Side-chain swaps in a nanobody against a fungal thioesterase domain

The site poses a problem of mixed chemistry: helices rich in nonpolar side chains lie beside a strand and loops that also carry polar and charged groups. A binder must cover the oily surface without leaving polar atoms stranded, away from both water and a partner. The target is a thioesterase domain-containing protein from Pleosporales, possibly just one domain of it.

Target sequence: MSGSLHGGAVALLFDICTSTAINAVNREGFWDTGHVSRNLNCTYMRPAPEGAKVFVESWVVHLGKRMGLTAGVMKLDSLDGKVCYSCEHGKASVGSSSL

Starting nanobody: QVQLVESGGGLAKPGGSLRLSCVATGTIDSIHRMGWYRQAPGKDRELVAEINDRGSTTYADSVKGRFTISRDDAKNAVYLQMSDLKSEDTAVYYCNIFISYRRGPRVRFVLYWGQGTRVTVSS

Predicted complex (target, then binder):
């Protein structure tokens, strides 16, 4: 029914969510001119029952000058729910980060 | 809590047009992406079109040139103008809205799905 837990849908959602986490913390001259994926690794943690609501939470683990790492989790039924998928998303800044 | 209200589905003839609407109500901080998916009987749900918060759009190859997605941020709404409808477009159409909330160092996202609106294209 919900359809959002296909393997392809999981990867797409995590790509969006973890990339957005960078945009939430960037600033002028630092990761503000675009970034590209180096890798996106999703891990199955537990089954999601058919029809379950899924919530995604993402954050920046670390942003260096050119390379960064973000992470995310999908949780069942609420933001305090059990994790059904996790991911790590390696990113690279497209522009020059000076200073 | 967010609720999605879809409208605009129905019966159309081949070559006809329909306009789908999806309006989000409730507690909404920021809408990152809005889109339309469809599911025909016996098939997987597939992306039809999506539009991000910068106005960039993505369309399935099967609908390019016939369908146009747009959003109205003042109304928290997303629309799908469907033209030159074909029998292959018969499906239940679901809108989805991807909302983000900033809470300290974490960004939280909730994906809301509509309940679907049926589109039937037949002669």
């Amino acid at each position: 029914m919900s359809g959002s837990l296909h393997g392809g849908a999981v990867a797409l959602l995590f790509d969006i969510c973890t990339s957005t986490a960078i945009n939430a913390v960037n600033r002028e001259g630092f990761w503000d001119t675009g970034h590209v994926s180096r890798n996106l690794n999703c891990t199955y943690m537990r089954p999601a029952p058919e029809g379950a609501k899924v919530f995604v939470e993402s954050w920046v683990v670390h942003l260096g000058k050119r390379m960064g790492l973000t992470a995310g989790v999908m949780k069942l039924d609420s933001l305090d729910g059990k994790v059904c998928y996790s991911c790590e998303h390696g990113k690279a800044s497209v522009g020059s980060s000076s200073l | 809590q967010v609720q999605l209200v879809e409208s605009g589905g129905g019966l159309a003839k081949p070559g006809g047009s329909l306009r789908l609407s999806c309006v989000a109500t409730g507690t909404i901080d920021s809408i990152h992406r809005m889109g339309w998916y469809r599911q025909a009987p016996g098939k997987d749900r597939e992306l039809v079109a999506e539009i991000n918060d910068r106005g960039s759009t993505t369309y399935a190859d099967s609908v390019k040139g016939r369908f146009t997605i747009s959003r109205d941020d003042a109304k928290n709404a997303v629309y799908l103008q469907m033209s030159d409808l074909k029998s292959e477009d018969t499906a239940v159409y679901y809108c989805n809205i991807f909302i983000s909330y900033r809470r300290g160092p974490r960004v939280r996202f909730v994906l809301y799905w509509g309940q679907g609106t049926r589109v039937t294209v037949s002669s």

All structures and changes in binding described here are computed, not measured at the bench. Numbering runs sequentially along each chain and follows no antibody scheme. Every swap is made in the binder, and each round is compared with the parent sequence, the best design up to that point. The starting nanobody cannot be placed reliably on the target.

Round 1 makes Ser30→Arg in CDR1, and predicted binding is essentially unchanged. Neither version settles into a dependable position, so there are no contacts to interpret. The parent sequence stays.

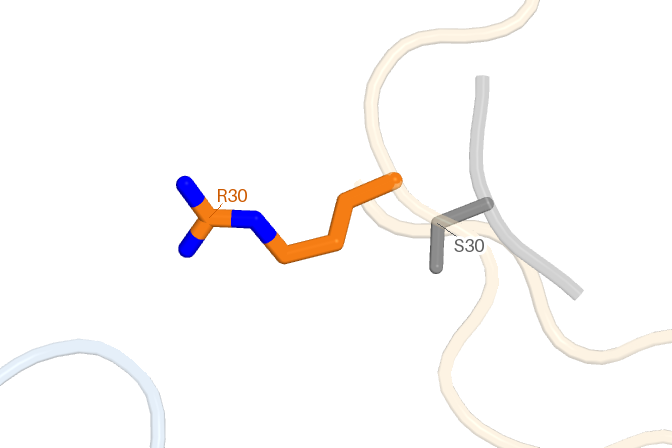
Ser30→Arg, with the old side chain gray and the new one orange; target residues, blue in these close-ups, are too distant to be drawn here. Dashes in these pictures mark polar contacts in a single prediction; a bond that most other predictions lack is treated as absent in the text.

In round 2, Arg54→Asp + Arg108→Pro is predicted to bind more tightly, and a docked arrangement emerges. Asp54 in CDR2 has no lasting contact, while Pro108 in CDR3 grazes target Val56, Glu57 and Leu79. Proline may restrict the loop usefully, or shedding positive charge may help, but the swaps cannot be credited separately. Both are carried forward.

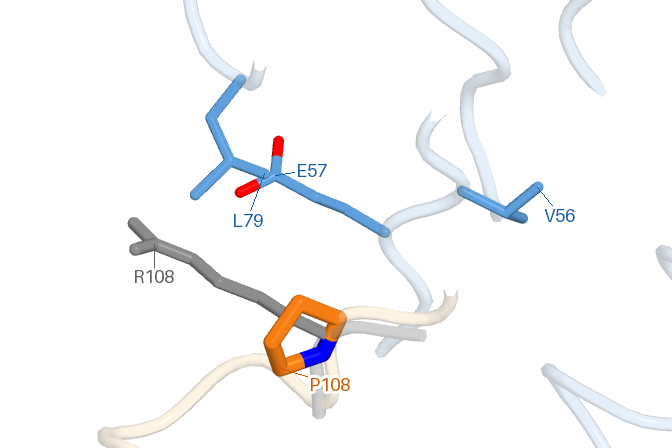
Arg108→Pro with target Val56, Glu57 and Leu79.

Round 3 introduces Phe109→His in CDR3, and the design is predicted to bind much more tightly. Either ring rests against target Cys17 and Thr20, with a main-chain hydrogen bond to target Val56. Binder Pro108 now sits firmly against target Glu57 and Leu79, while binder Arg106 loses a salt bridge to Glu57 and binder Val107 a backbone bond to target Ser58. A smaller, more polar ring may suit the neighboring threonine and let the loop reseat. His109 joins the parent sequence.

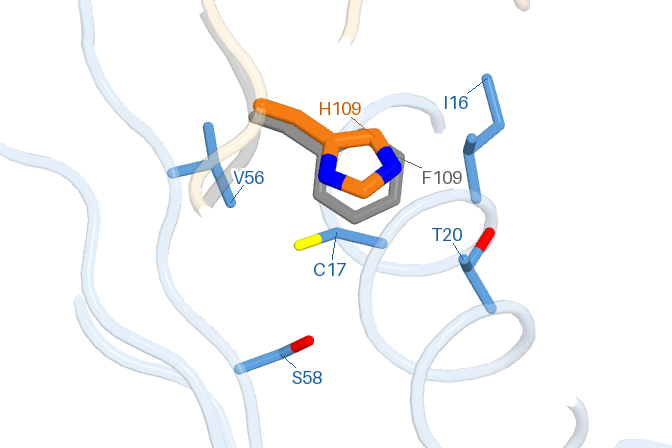
Phe109→His with target Ile16, Cys17, Thr20, Val56 and Ser58.

With Phe98→Leu in round 4, the nanobody is predicted to bind much more weakly. This CDR3 phenylalanine spans target Leu13, Ile16 and Val56, whereas leucine reaches only Leu13. Binder Val107 gains contacts with target Ala21 and Ser58, but Pro108 loses its hold. Leucine appears too small to bridge helix and strand, and the swap is dropped.

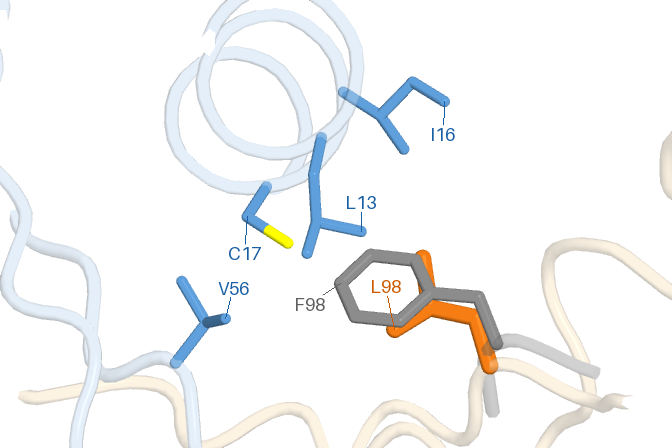
Phe98→Leu with target Leu13, Ile16, Cys17 and Val56.

Round 5 combines Pro108→Ile + His109→Phe, which is predicted to bind far more weakly. Both new residues keep their predecessors' partners, and the Arg106 salt bridge returns. Elsewhere, however, binder His32 and Arg33 leave target Ile16, and Phe98 leaves target Val56. The pair seems to shift the binder off the nonpolar patch, and neither swap is kept.

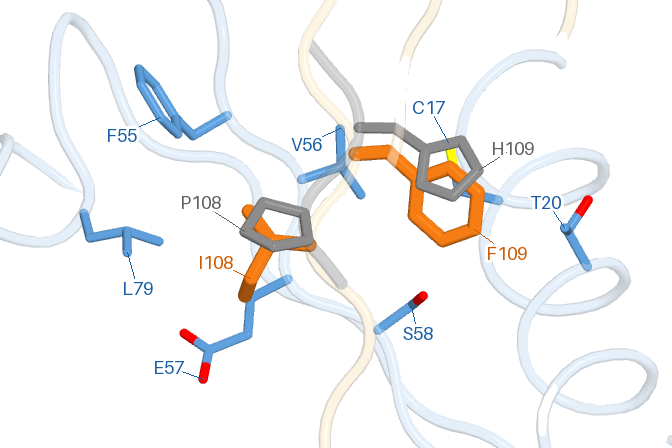
Pro108→Ile + His109→Phe with target Cys17, Thr20, Phe55, Val56, Glu57, Ser58 and Leu79.

The round 6 variant, Arg106→Leu in CDR3, is predicted to bind much more weakly. The parent's arginine lies against target Trp59, and with leucine no reliable complex forms. A long, positive side chain plausibly suits an aromatic ring beside acidic Glu57 better than a short hydrocarbon does. Arg106 remains.

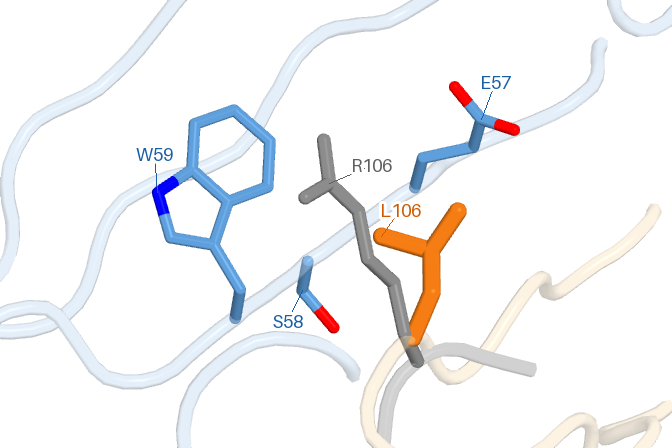
Arg106→Leu with target Glu57, Ser58 and Trp59.

Round 7 tests Phe98→Trp, and this too is predicted to bind far more weakly. The model no longer finds a trustworthy placement. The larger indole may fit poorly among target Leu13, Ile16 and Val56, where the phenyl ring sits, so the parent sequence keeps Phe98.

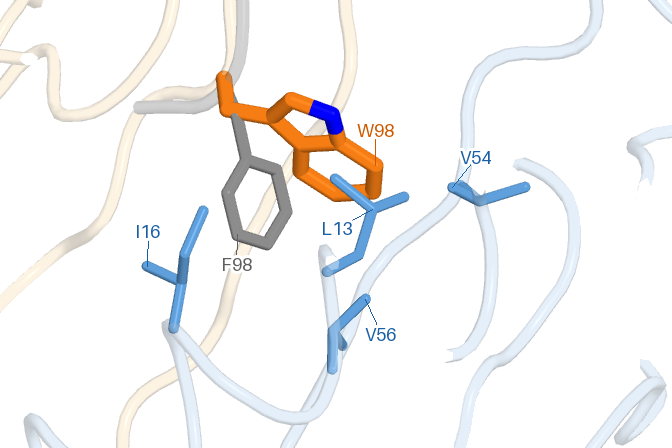
Phe98→Trp, laid onto the parent's pose, with target Leu13, Ile16, Val54 and Val56.

After Leu111→Val in round 8, the binder is predicted to bind much more weakly. This CDR3 leucine meets target Val54 through both packing and a backbone hydrogen bond, but the variant cannot be docked with confidence. Valine could in principle make the same bond, which suggests that side-chain reach or shape matters. The swap is discarded.

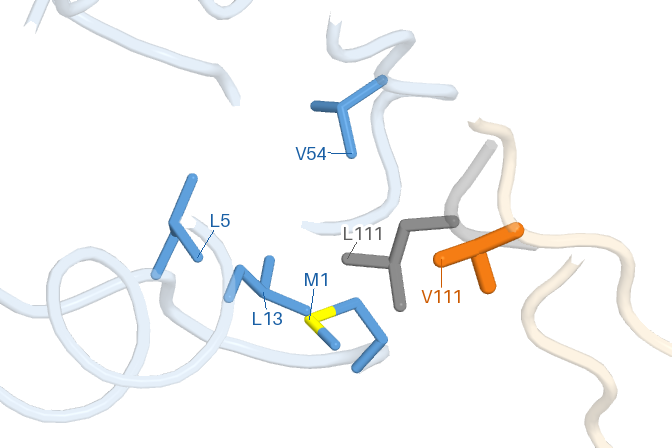
Leu111→Val with target Met1, Leu5, Leu13 and Val54.

Round 9 makes Arg33→Leu in CDR1, giving a design predicted to bind more tightly. Arginine touches target Ile16, while leucine covers Leu12 as well, and binder Arg106 regains its salt bridge to target Glu57. An uncharged, oily side chain is probably the better match for this helical face. Leu33 enters the parent sequence.

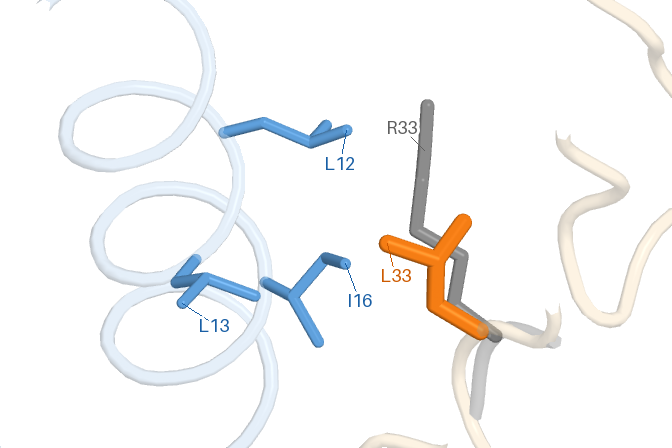
Arg33→Leu with target Leu12, Leu13 and Ile16.

Ser56→Thr in round 10 leaves predicted binding about the same. Neither side chain at this CDR2 position engages the target consistently, so the extra methyl group has no evident partner. The parent sequence is retained.

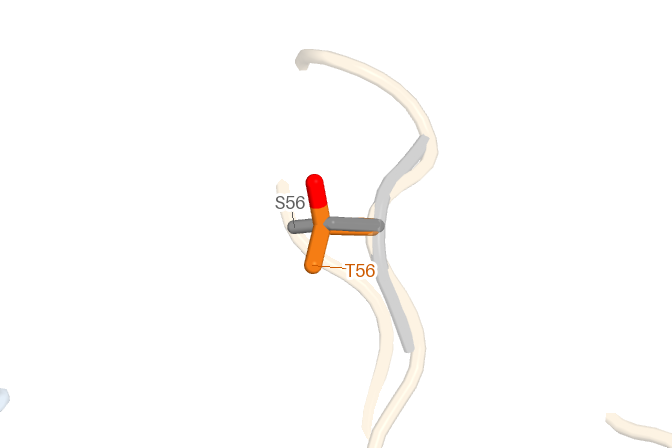
Ser56→Thr, with no target residue near enough to be drawn.

Round 11 repeats Phe98→Leu, now alongside Leu33, and the variant is predicted to bind more weakly. Leucine reaches target Leu13 and Ile16 this time but still misses Val56. Again binder Val107 gains contacts while Pro108 loses its own. This supports the inference that the ring is needed to span helix and strand, and Phe98 stays.

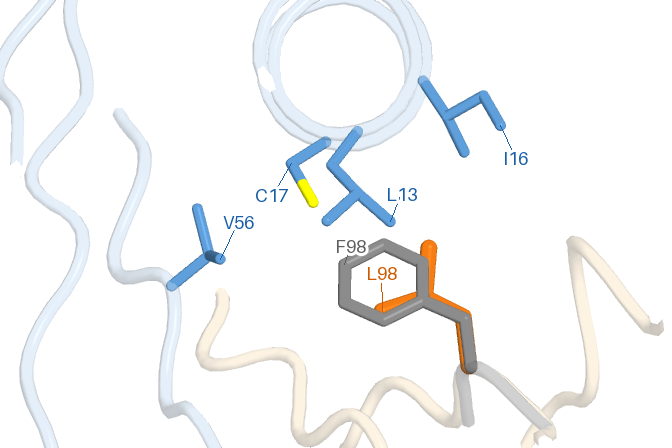
Phe98→Leu with target Leu13, Ile16, Cys17 and Val56.

In round 12, Leu33→Lys + Pro105→Gly is predicted to bind much more weakly. Lysine keeps target Ile16 but gives up Leu12, and glycine in CDR3 loses proline's contact with target Ala24. Binder Trp113 also loses a hydrogen bond to the backbone of target Ala52. Charge on the oily helix and a looser loop could each contribute, and both swaps are dropped.

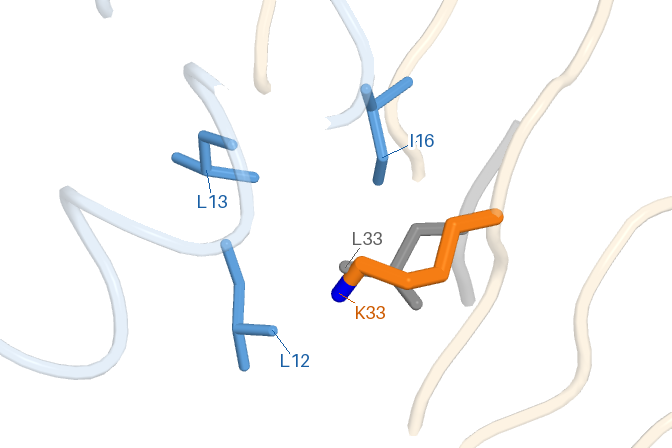
Leu33→Lys with target Leu12, Leu13 and Ile16.

His109→Phe, alone in round 13, is predicted to bind more weakly. In the current parent, the histidine forms a hydrogen bond with target Thr20. Phenylalanine preserves the packing and the backbone bond to target Val56 but cannot supply that polar link, and binder Pro108 slips from target Glu57. As in round 3, the smaller polar ring appears to fit better, and it remains.

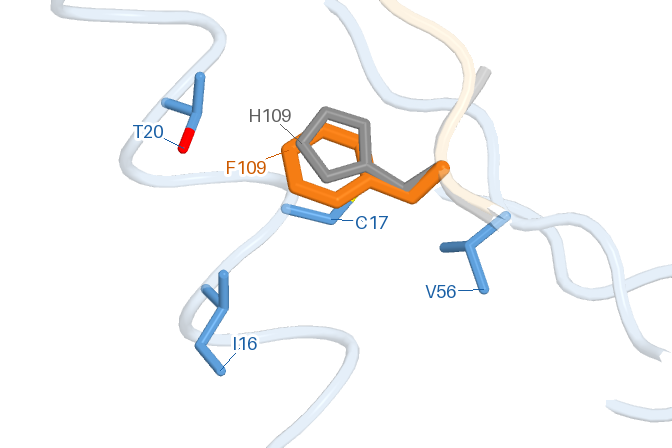
His109→Phe with target Ile16, Cys17, Thr20 and Val56.

Round 14 makes Val110→Ala in CDR3, and the result is predicted to bind more weakly. Valine lies against target Lys53 and Phe55, while alanine keeps only Phe55. Binder Tyr101 picks up Phe55, but the His109–Thr20 bond and the Pro108–Glu57 contact disappear. Valine's bulk and preference for strands may steady this segment, and the parent sequence keeps it.

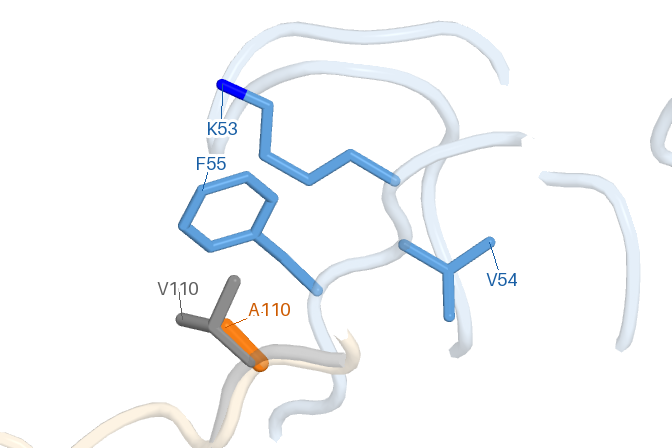
Val110→Ala with target Lys53, Val54 and Phe55.

With Phe98→Trp + Leu111→Met, the round 15 design is predicted to bind far more weakly. Tryptophan trades target Ile16 for Val54, and methionine touches target Lys53 and Val54 but lacks leucine's backbone bond. Binder His109 switches its hydrogen bond from target Thr20 to the Cys17 backbone. The loop seems displaced, though the effect cannot be divided between the swaps. Neither is retained.

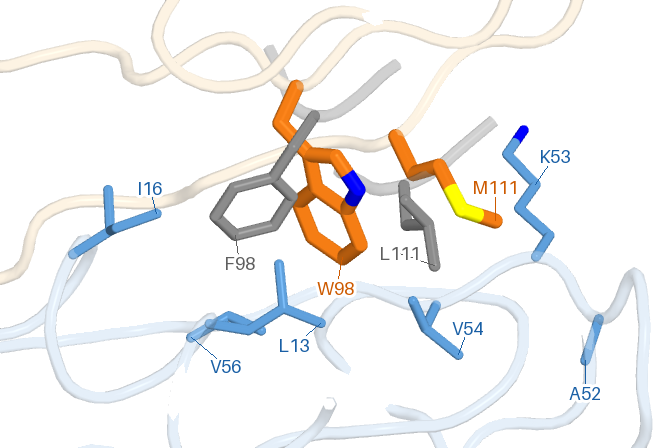
Phe98→Trp + Leu111→Met with target Leu13, Ile16, Ala52, Lys53, Val54 and Val56.

Round 16 pairs Phe98→Ile + Arg106→Ile, which is predicted to bind much more weakly. No dependable complex remains. The swaps remove both the ring on the nonpolar patch and the arginine that meets target Glu57 and Trp59. Either loss might suffice, given the earlier single swaps, and the parent sequence stands.

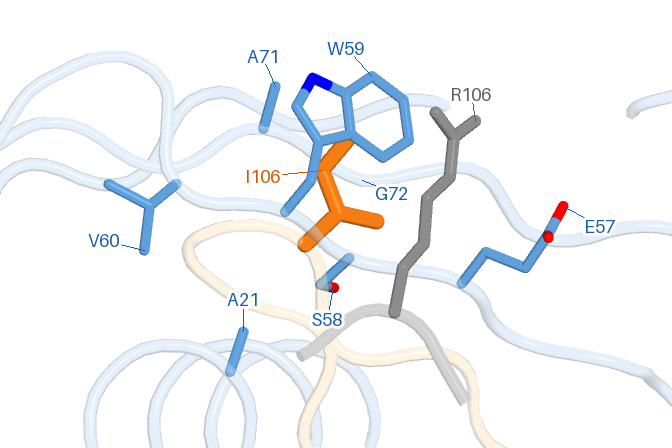
Arg106→Ile, laid onto the parent's pose, with target Ala21, Glu57, Ser58, Trp59, Val60, Ala71 and Gly72.

The best design overall comes from round 9 and carries Arg33→Leu + Arg54→Asp + Arg108→Pro + Phe109→His. It is predicted to bind much more tightly than the starting nanobody, although confidence in its interface is only moderate.

Final nanobody: QVQLVESGGGLAKPGGSLRLSCVATGTIDSIHLMGWYRQAPGKDRELVAEINDDGSTTYADSVKGRFTISRDDAKNAVYLQMSDLKSEDTAVYYCNIFISYRRGPRVPHVLYWGQGTRVTVSS

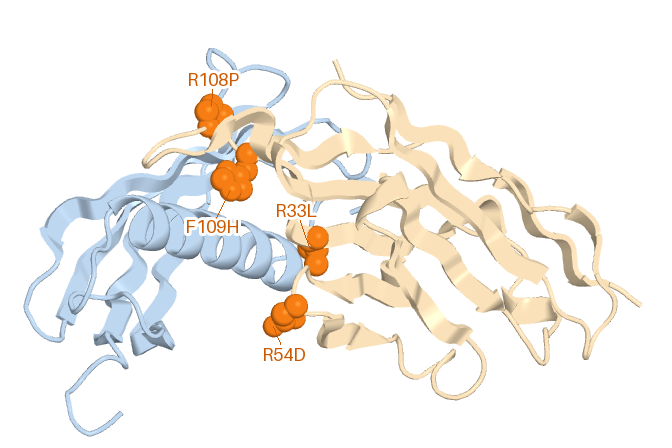
The whole final complex, with the target pale blue, the binder pale orange and side chains that differ from the start as orange spheres.

The predictions favor a binder whose CDR3 runs along the target's strand while nonpolar side chains cover the adjacent helix. Binder His109 and Leu111 make backbone bonds to target Val56 and Val54, with Val110 between them against target Lys53 and Phe55. The patch of target Leu12, Leu13, Ile16 and Val56 is best served by phenylalanine at binder position 98 and leucine at 33. Target Thr20 favors a small polar ring at 109, and target Glu57 and Trp59 favor arginine at 106. Binder Pro105 and Pro108 add packing and probably stiffness, though neither is tested alone, and framework residues Asp44, Arg45 and Trp113 make further, untested contacts. The models argue against leucine or tryptophan at 98, phenylalanine at 109, shorter side chains at 110 or 111, a hydrocarbon at 106 and positive charge at 33. The swaps tried at binder positions 30 and 56 offer no predicted gain.